Engineer: An aspartate flanked by two greasy residues marks this site, on a strand of the large ribosomal subunit protein bL21 from the Terrabacteria group. The binder is a nanobody, and both chains are numbered sequentially.

Target: MAYAIIETGGKQLRVEPGRFYDVERLPIEPEGTIDLEQVLLVQTDSQVHVGQPYVSGAVVSGTVMEHRRGPKVIVYKMRPKKKTRRKKGHRQELTRIMINEIRLNGESLGG

Starting nanobody: QVQLVESGGGLVQTGGSLRLSCAASGRTEDIYIMGWFRQAPGKEREFVSSINWYSGGTFYANSVKGRFTISRDNAKNTVYLQMNSLKAEDTAVYYCAATLLRRRSGRYVISEYYWGQGTQVTVSS

Here is the predicted structure of the unmutated complex.
């Protein structure tokens, strides 16, 4: 059983083939395929590959499922925001991706 | 295949402000996310802030929320970091970073980060 840790939006996400995850909005229609090269770590049954910072030759592939908006978040602001717009609740724009496969040097490790 | 050039760093007193700029050139039409990381002496690179080029959505590290504001000028392919209420712990080299969404053979690829050369920010007490 393989998993990877990917970097997305300044955050790290542990992913496995056959599961879906939300990332920052992508301009890709549903059913579009995408390869993610920001792979920090790949865990296989026998080995751990740790990136420096990225694992060379590692790719996580996925399929866009839908575009969605996250929960409403009200960010408490510090000074100075007086010249900016009024405080508002905002919802993060997200894209849901089904993870199809983790590849390392062209070899599929799952999916 | 994007090149990033930072400017605006310098020496500032605690409580002061700076504005960093990062201009992108090259394949700027492919930009997905641009943002800022920083690295203090003897420490690992850490995330500061980012902006999604498509949606305009912004993200901030907890340590800078409420003090830093990221914004962009699409016409100039430039991102800005307005840094207010600066603290000694904000002292670091600030790196501009960008990731691209490219299309190859009918597939989309999100690239690894491209990095600028960095600009020094020093906050003195």
């Amino acid at each position: 059983m393989a998993y990877a840790i990917i970097e997305t939006g300044g955050k790290q996400l542990r992913v496995e083939p056959g599961r879906f995850y939300d990332v920052e909005r992508l301009p890709i229609e549903p059913e579009g395929t995408i390869d993610l090269e920001q792979v920090l770590l790949v865990q296989t049954d026998s080995q751990v590959h740790v990136g420096q910072p990225y694992v060379s030759g590692a790719v996580v592939s996925g399929t866009v499922m839908e575009h969605r908006r996250g929960p409403k978040v009200i960010v408490y602001k510090m000074r100075p925001k007086k010249k900016t717009r009024r405080k508002k609740g905002h919802r993060q724009e997200l894209t849901r991706i089904m993870i199809n496969e983790i590849r390392l040097n062209g070899e599929s490790l799952g999916g | 295949q994007v090149q990033l050039v930072e400017s605006g760093g310098g020496l500032v007193q605690t409580g002061g402000s700076l504005r960093l700029s990062c201009a992108a050139s090259g394949r700027t039409e492919d930009i997905y996310i641009m943002g800022w990381f920083r690295q203090a002496p003897g420490k690992e690179r850490e995330f500061v802030s980012s902006i999604n080029w498509y949606s305009g959505g912004t993200f901030y590290a907890n340590s800078v929320k409420g003090r830093f504001t990221i914004s962009r000028d699409n016409a100039k392919n430039t991102v800005y970091l307005q840094m207010n209420s600066l603290k000694a712990e904000d002292t670091a080299v600030y790196y501009c970073a960008a990731t691209l969404l490219r299309r190859r053979s009918g597939r989309y690829v999100i690239s690894e980060y491209y990095w600028g050369q960095g600009t020094q920010v020093t906050v003195s007490s």

Analyst: That aspartate is the target's Asp35. The binder's CDR3 pairs backbone to backbone with its strand, while CDR1 and CDR2 meet the target around Glu24 to Pro27. All structures and binding effects here are computed, not measured, and may be mistaken.

Engineer: The starting nanobody is our reference. What happens to the bound state with threonine in place of Ser50, tyrosine in place of Phe59, glutamate in place of Arg102 and threonine in place of Ile110?

Analyst: It is predicted to be destabilised. In CDR2, Thr50 and Tyr59 add hydrogen bonds to the target's Gly9 and Gln92. In CDR3, position 102 makes no lasting contact either way, but Thr110 loses the backbone bond to target Glu37, and Thr99 releases target Gln38. Weaker strand pairing may outweigh the gains.

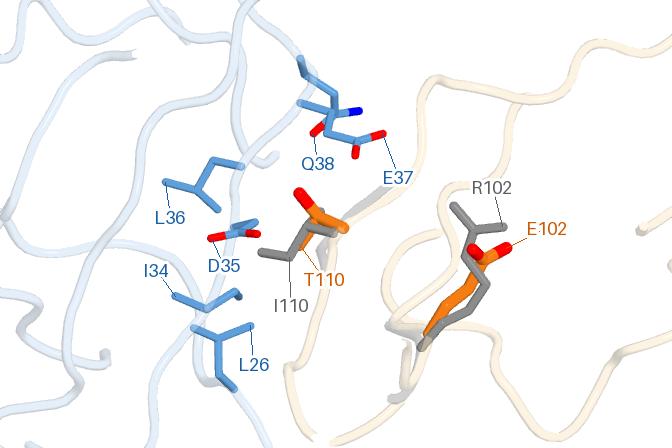
Thr110 and Glu102, with target Ile34 to Gln38 drawn; old side chains are gray, new ones orange and target residues blue. The close-ups each come from a single predicted structure, whose polar contacts are dashed; only those that persist from model to model count as bonds in the text.

Engineer: What is the expected outcome of glutamine in place of Asn52, phenylalanine in place of Tyr54, isoleucine in place of Leu101 and valine in place of Ser111?

Analyst: Probably much diminished binding, with no reliable placement of the nanobody. In the reference, Asn52 and Ser111 hydrogen-bond to the target's Arg25 and Gln38, while Tyr54 and Leu101 both lean on its Pro27. No single mutation can be blamed.

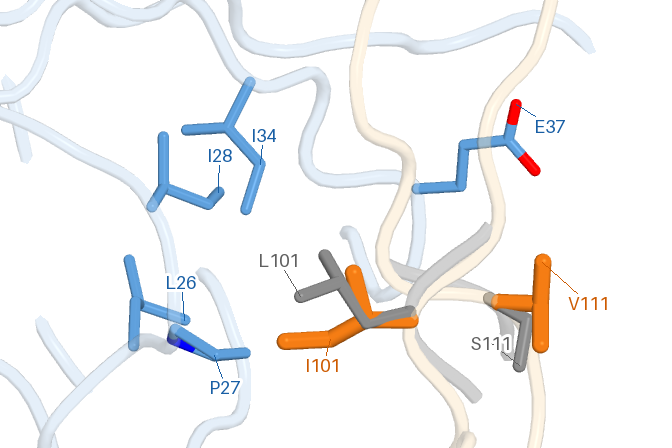
Ile101 and Val111, with target Leu26, Pro27, Ile28 and Glu37.

Engineer: Does predicted affinity rise or fall with phenylalanine in place of Tyr32 and proline in place of Ser55?

Analyst: It falls sharply, and the bound arrangement becomes uncertain. Tyr32 in CDR1 bonds to the target's Glu24 backbone, which phenylalanine's ring cannot do. Ser55 rests against target Arg25 and Glu93, and proline could distort CDR2 there. Either might be responsible.

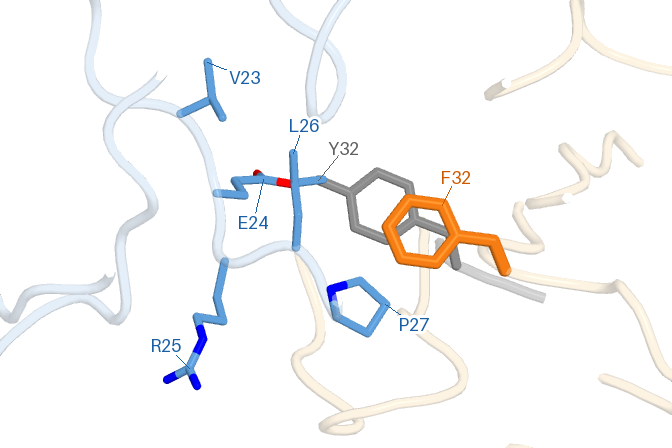
Phe32, with target Val23 to Pro27.

Engineer: Is binding impaired by histidine in place of Asn52?

Analyst: Yes, severely in the prediction, which finds no convincing complex. Asn52's small amide bonds to the target's Arg25 backbone, and a bulkier ring probably cannot fit that geometry.

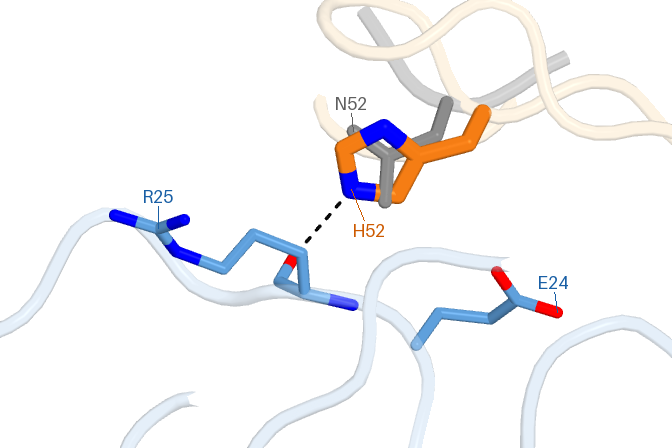
His52, with target Glu24 and Arg25.

Engineer: How does leucine in place of Phe59 affect the bound state?

Analyst: The modelled complex is stabilised, making this the new reference. The side chain keeps its contact with the target's Glu24 and trades Gln92 for Gly9. A smaller hydrophobic group may sit more comfortably against that glycine loop.

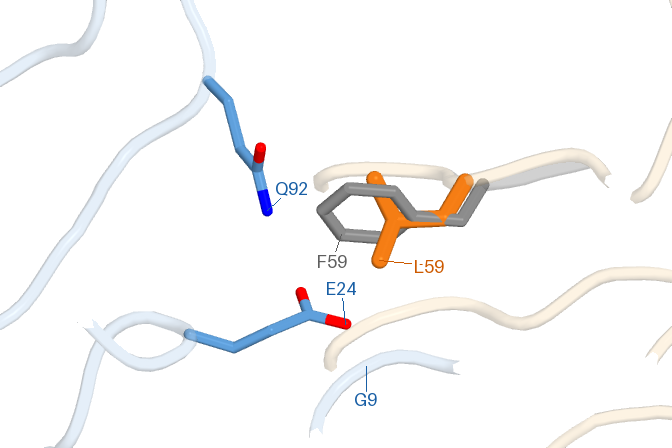
Leu59, with target Gly9, Glu24 and Gln92.

Engineer: What should we expect from glycine in place of both Ser55 and Leu59, isoleucine in place of Val109 and alanine in place of Ser111?

Analyst: Probably diminished binding. Gly55 only grazes the target's Glu93, and Gly59 gives up Gly9 and Glu24. Ile109 keeps target Glu37 but loses Asp35, while Ala111 retains the backbone bond to Gln38. Thinner CDR2 packing is a plausible cause, though not an isolated one.

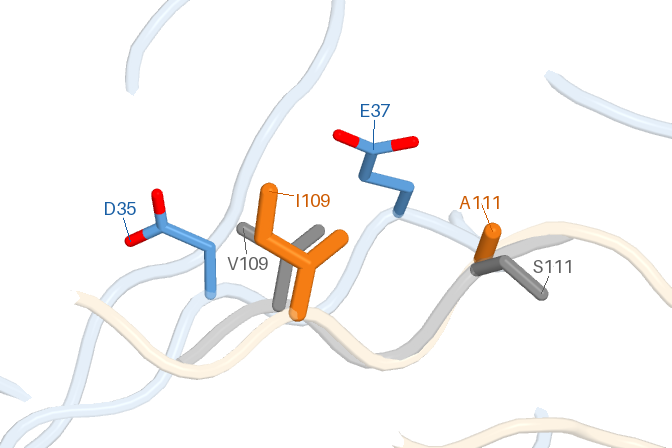
Ile109 and Ala111, with target Asp35 and Glu37.

Engineer: Is affinity gained or lost with glutamate in place of Tyr32 and tryptophan in place of Ile110?

Analyst: A large loss is predicted, without a trustworthy binding position. Glutamate removes the ring lying on the target's Leu26 and brings negative charge toward its Glu24. Tryptophan may be too large for Ile110's place among target Leu26, Ile34 and Leu36.

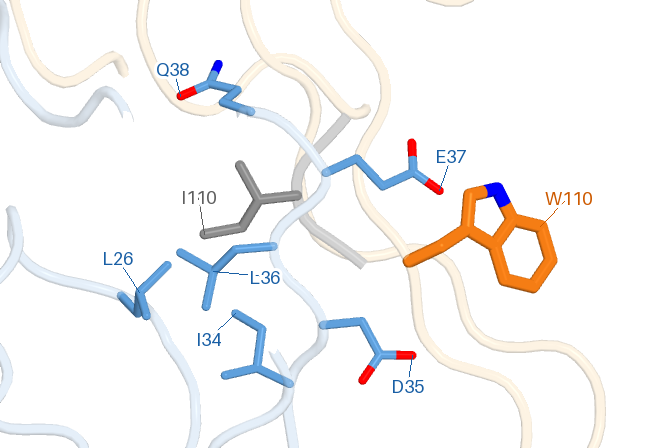
Trp110 laid onto the earlier design's pose, with target Leu26 and Ile34 to Gln38.

Engineer: Does tryptophan in place of the binder's Tyr54 impair binding?

Analyst: Yes, it is predicted to. Both rings rest on the target's Pro27, so the contacts don't explain the difference.

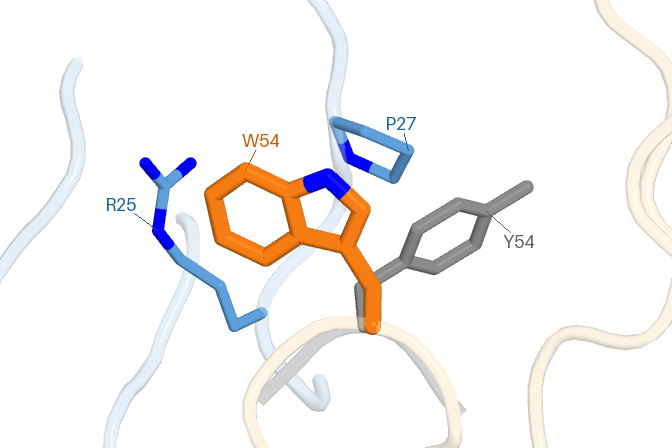
Trp54, with target Arg25 and Pro27.

Engineer: What does arginine in place of Ile110 do to the bound state?

Analyst: It is computed to be destabilised. Arg110 keeps the strand pairing and adds hydrogen bonds to the target's Glu7 backbone and Gln38, but leaves Leu26 and Ile34. The binder's Thr99 and Ser111 also lose their bonds to Gln38. The new polar contacts apparently don't repay putting a charge in a greasy patch.

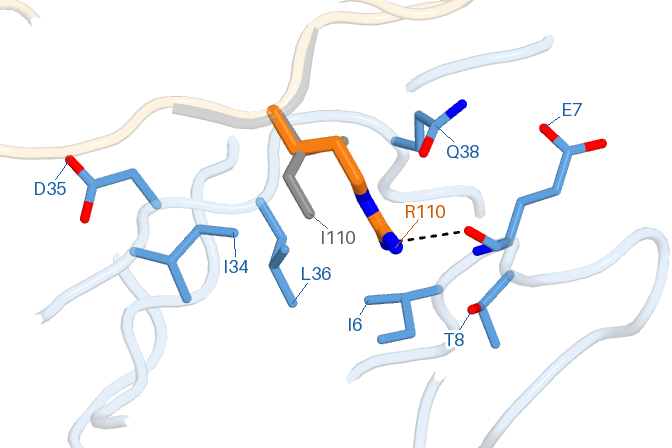
Arg110, with target Glu7, Ile34, Leu36 and Gln38.

Engineer: What is the expected result of leucine in place of Ile110 and glutamine in place of Glu112?

Analyst: Probably improved binding, so both mutations enter the reference. Leu110 keeps the strand pairing and the target's Leu36, though it loses Leu26 and Ile34. Gln112 still lies against target Glu37 and Tyr54, and adds a bond to the Glu37 backbone. Removing an acid beside an acid may help, but the two effects can't be separated.

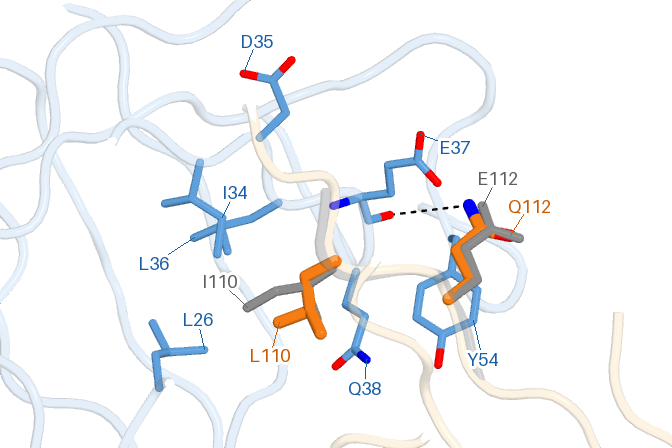
Leu110 and Gln112, with target Leu36, Glu37 and Tyr54.

Engineer: Which way does affinity move with glycine in place of both Thr99 and Arg107?

Analyst: Steeply down, by prediction. Position 99 loses its bond to the target's Gln38, and position 107 its salt bridge to Asp35 and bond to Thr33. The binder's Tyr32 and Ile33 also lose contacts with target Glu24. The glycines may loosen CDR3 as well as removing its polar anchors.

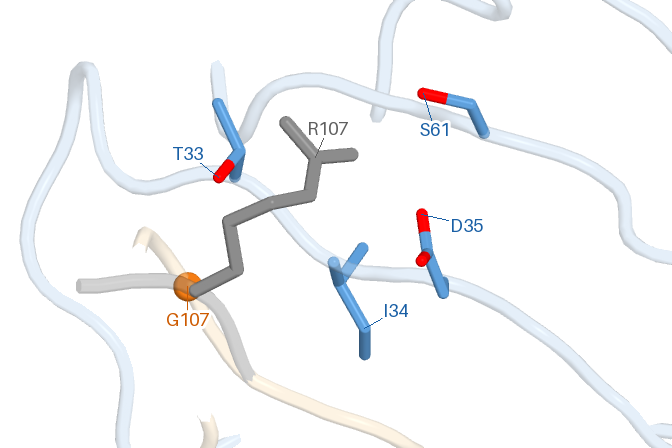
Gly107, with target Thr33, Asp35 and Ser61.

Engineer: Is binding impaired by phenylalanine in place of the binder's Tyr54, on its own?

Analyst: No, predicted binding is preserved, and the reference stays. The hydrogen bond to the target's Arg25 goes, but the ring still covers Arg25 and Pro27. The hydroxyl seems dispensable.

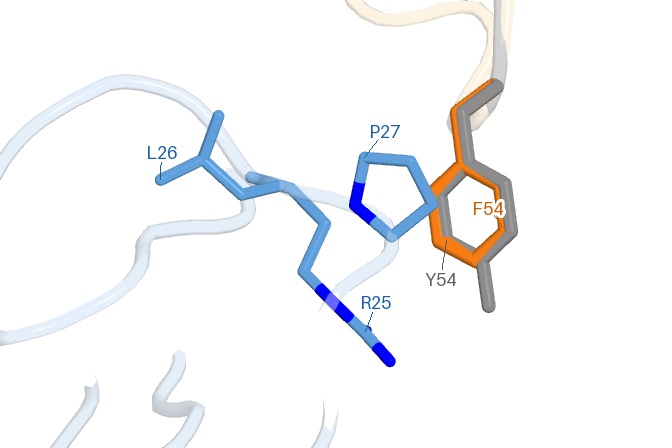
Phe54, with target Arg25, Leu26 and Pro27.

Engineer: How does the bound state respond to glutamine in place of Arg107?

Analyst: It is essentially unaltered in the model, so arginine stays. Glutamine keeps a bond to the target's Thr33 and replaces the Asp35 salt bridge with a hydrogen bond. A neutral polar group apparently serves as well as a charge.

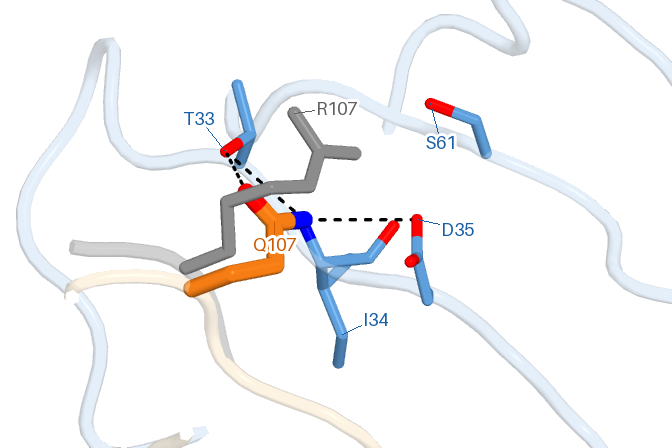
Gln107, with target Thr33 and Asp35.

Engineer: What is the expected outcome of glutamate in place of Ile33, phenylalanine in place of Tyr54, threonine in place of Ser111 and arginine in place of Tyr113?

Analyst: Probably improved binding, and this becomes the reference. Arg113 keeps tyrosine's contacts with the target's Glu7 and Gln38, adding a salt bridge to Glu7 and a hydrogen bond to target Tyr54. Glu33 leaves target Glu24, while Phe54 keeps its packing and Thr111 its backbone bond. Leu110 now reaches target Leu26 and Ile34. The new charge pair is an appealing explanation, but it isn't tested alone.

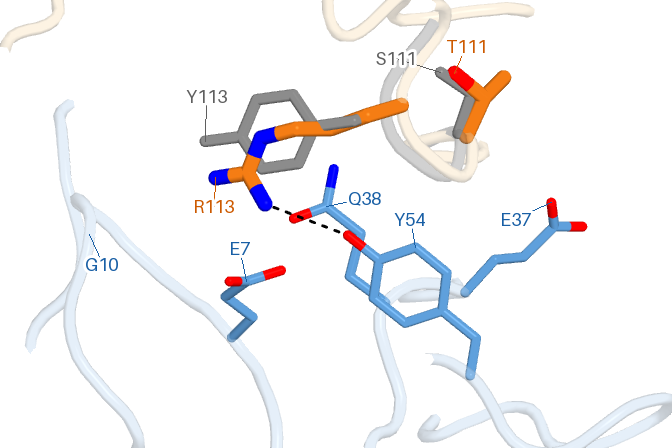
Arg113 and Thr111, with target Glu7, Gln38 and Tyr54.

Engineer: Does asparagine in place of both Arg104 and Arg107 gain or lose affinity?

Analyst: Neither, as computed, so both arginines remain. Their salt bridges to the target's Glu37 and Asp35 disappear, but Asn107 bonds to Thr33, Asp35 and the Ile34 backbone. Those bonds may compensate, or the exposed charge pairs may contribute little.

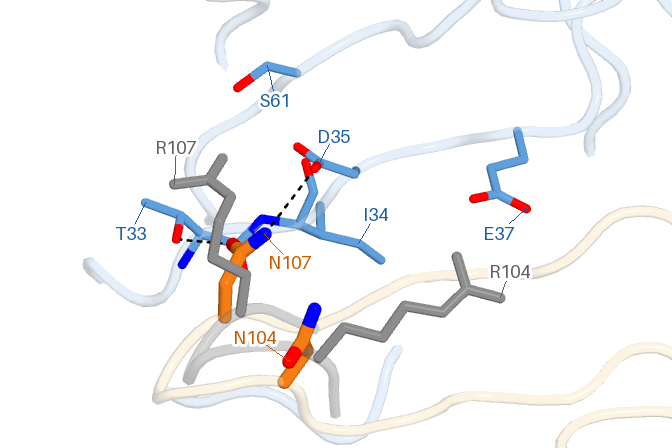
Asn107 and Asn104, with target Thr33, Asp35 and Glu37.

Engineer: Does serine in place of Thr99 impair binding?

Analyst: No, it is predicted to hold, leaving the reference unchanged. Serine keeps the hydrogen bond to the target's Gln38, so threonine's methyl group appears unnecessary.

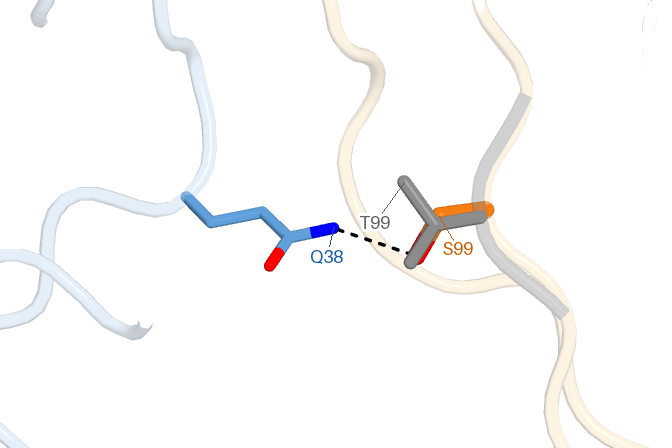
Ser99, with target Gln38.

Engineer: What is the effect on the bound state of tyrosine in place of Leu110?

Analyst: It is predicted to be destabilised. Tyrosine keeps leucine's contacts and also touches the target's Gln38. However, the binder's Asn52 loses its bond to the target's Arg25 backbone, and Ser55 leaves Arg25 and Glu93. The larger ring may shift the nanobody at CDR2's expense.

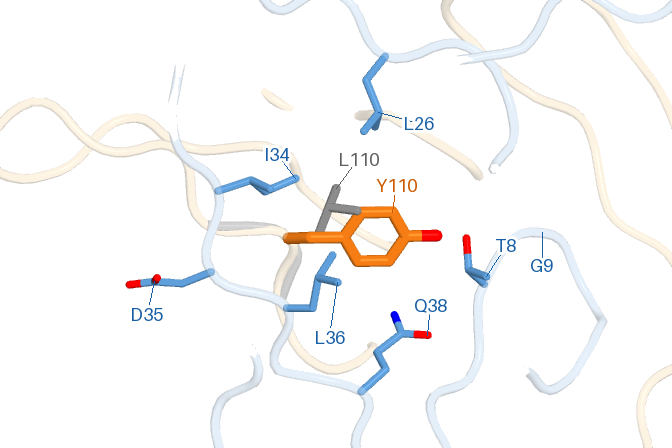
Tyr110, with target Leu26, Ile34, Leu36 and Gln38.

Engineer: What should we expect from arginine in place of Tyr32 and tyrosine in place of Phe54?

Analyst: Probably much diminished binding. Arg32 keeps the target's Glu24 backbone and Leu26 but loses Arg25 and Pro27, and the binder's Tyr54 also leaves Arg25. Since tyrosine and phenylalanine performed alike at 54 earlier, losing the ring at 32 is the likelier cause.

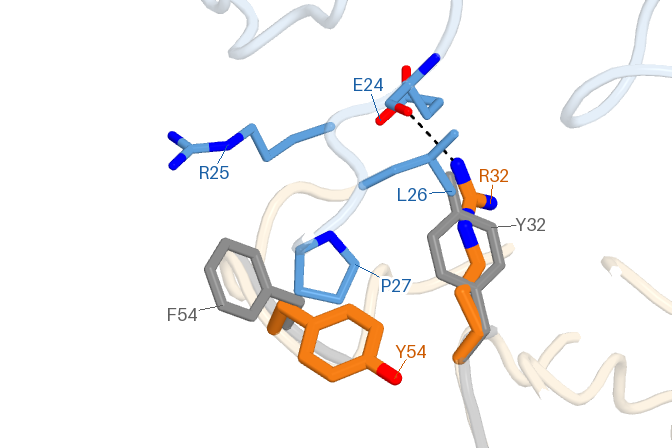
Arg32 and Tyr54, with target Glu24 to Pro27.

Engineer: Which design comes out best overall?

Analyst: The reference from the step that introduces Arg113. It carries Glu33, Phe54, Leu59, Leu110, Thr111, Gln112 and Arg113, and is predicted to bind far better than the start, with a confidently modelled interface.

Final nanobody: QVQLVESGGGLVQTGGSLRLSCAASGRTEDIYEMGWFRQAPGKEREFVSSINWFSGGTLYANSVKGRFTISRDNAKNTVYLQMNSLKAEDTAVYYCAATLLRRRSGRYVLTQRYWGQGTQVTVSS

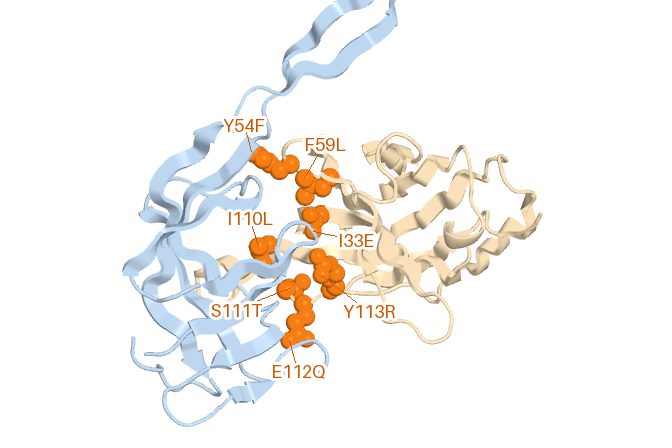
The final complex, with the target pale blue, the binder pale orange and side chains that differ from the start as orange spheres.

Engineer: So what does this target want from a binder?

Analyst: The predictions favor a CDR3 paired with the target's backbone at Asp35 and Glu37, with leucine or isoleucine at binder position 110 facing target Leu26, Ile34 and Leu36. Around that core, they favor a small hydroxyl at 99 for target Gln38 and a hydrogen-bonding side chain at 107, charged or not. Gln112 and Arg113 appear to suit the target's acidic Glu37 and Glu7, though each arrives with other mutations.

Along target Glu24 to Pro27, they favor the binder's Tyr32 and Asn52 bonding to the backbone, phenylalanine or tyrosine at 54, and leucine at 59. They disfavor arginine or an aromatic ring at 110, histidine at 52 and tryptophan at 54. Every variant that replaces Tyr32 or swaps contact residues for glycine also fares worse, although those changes are never tested alone.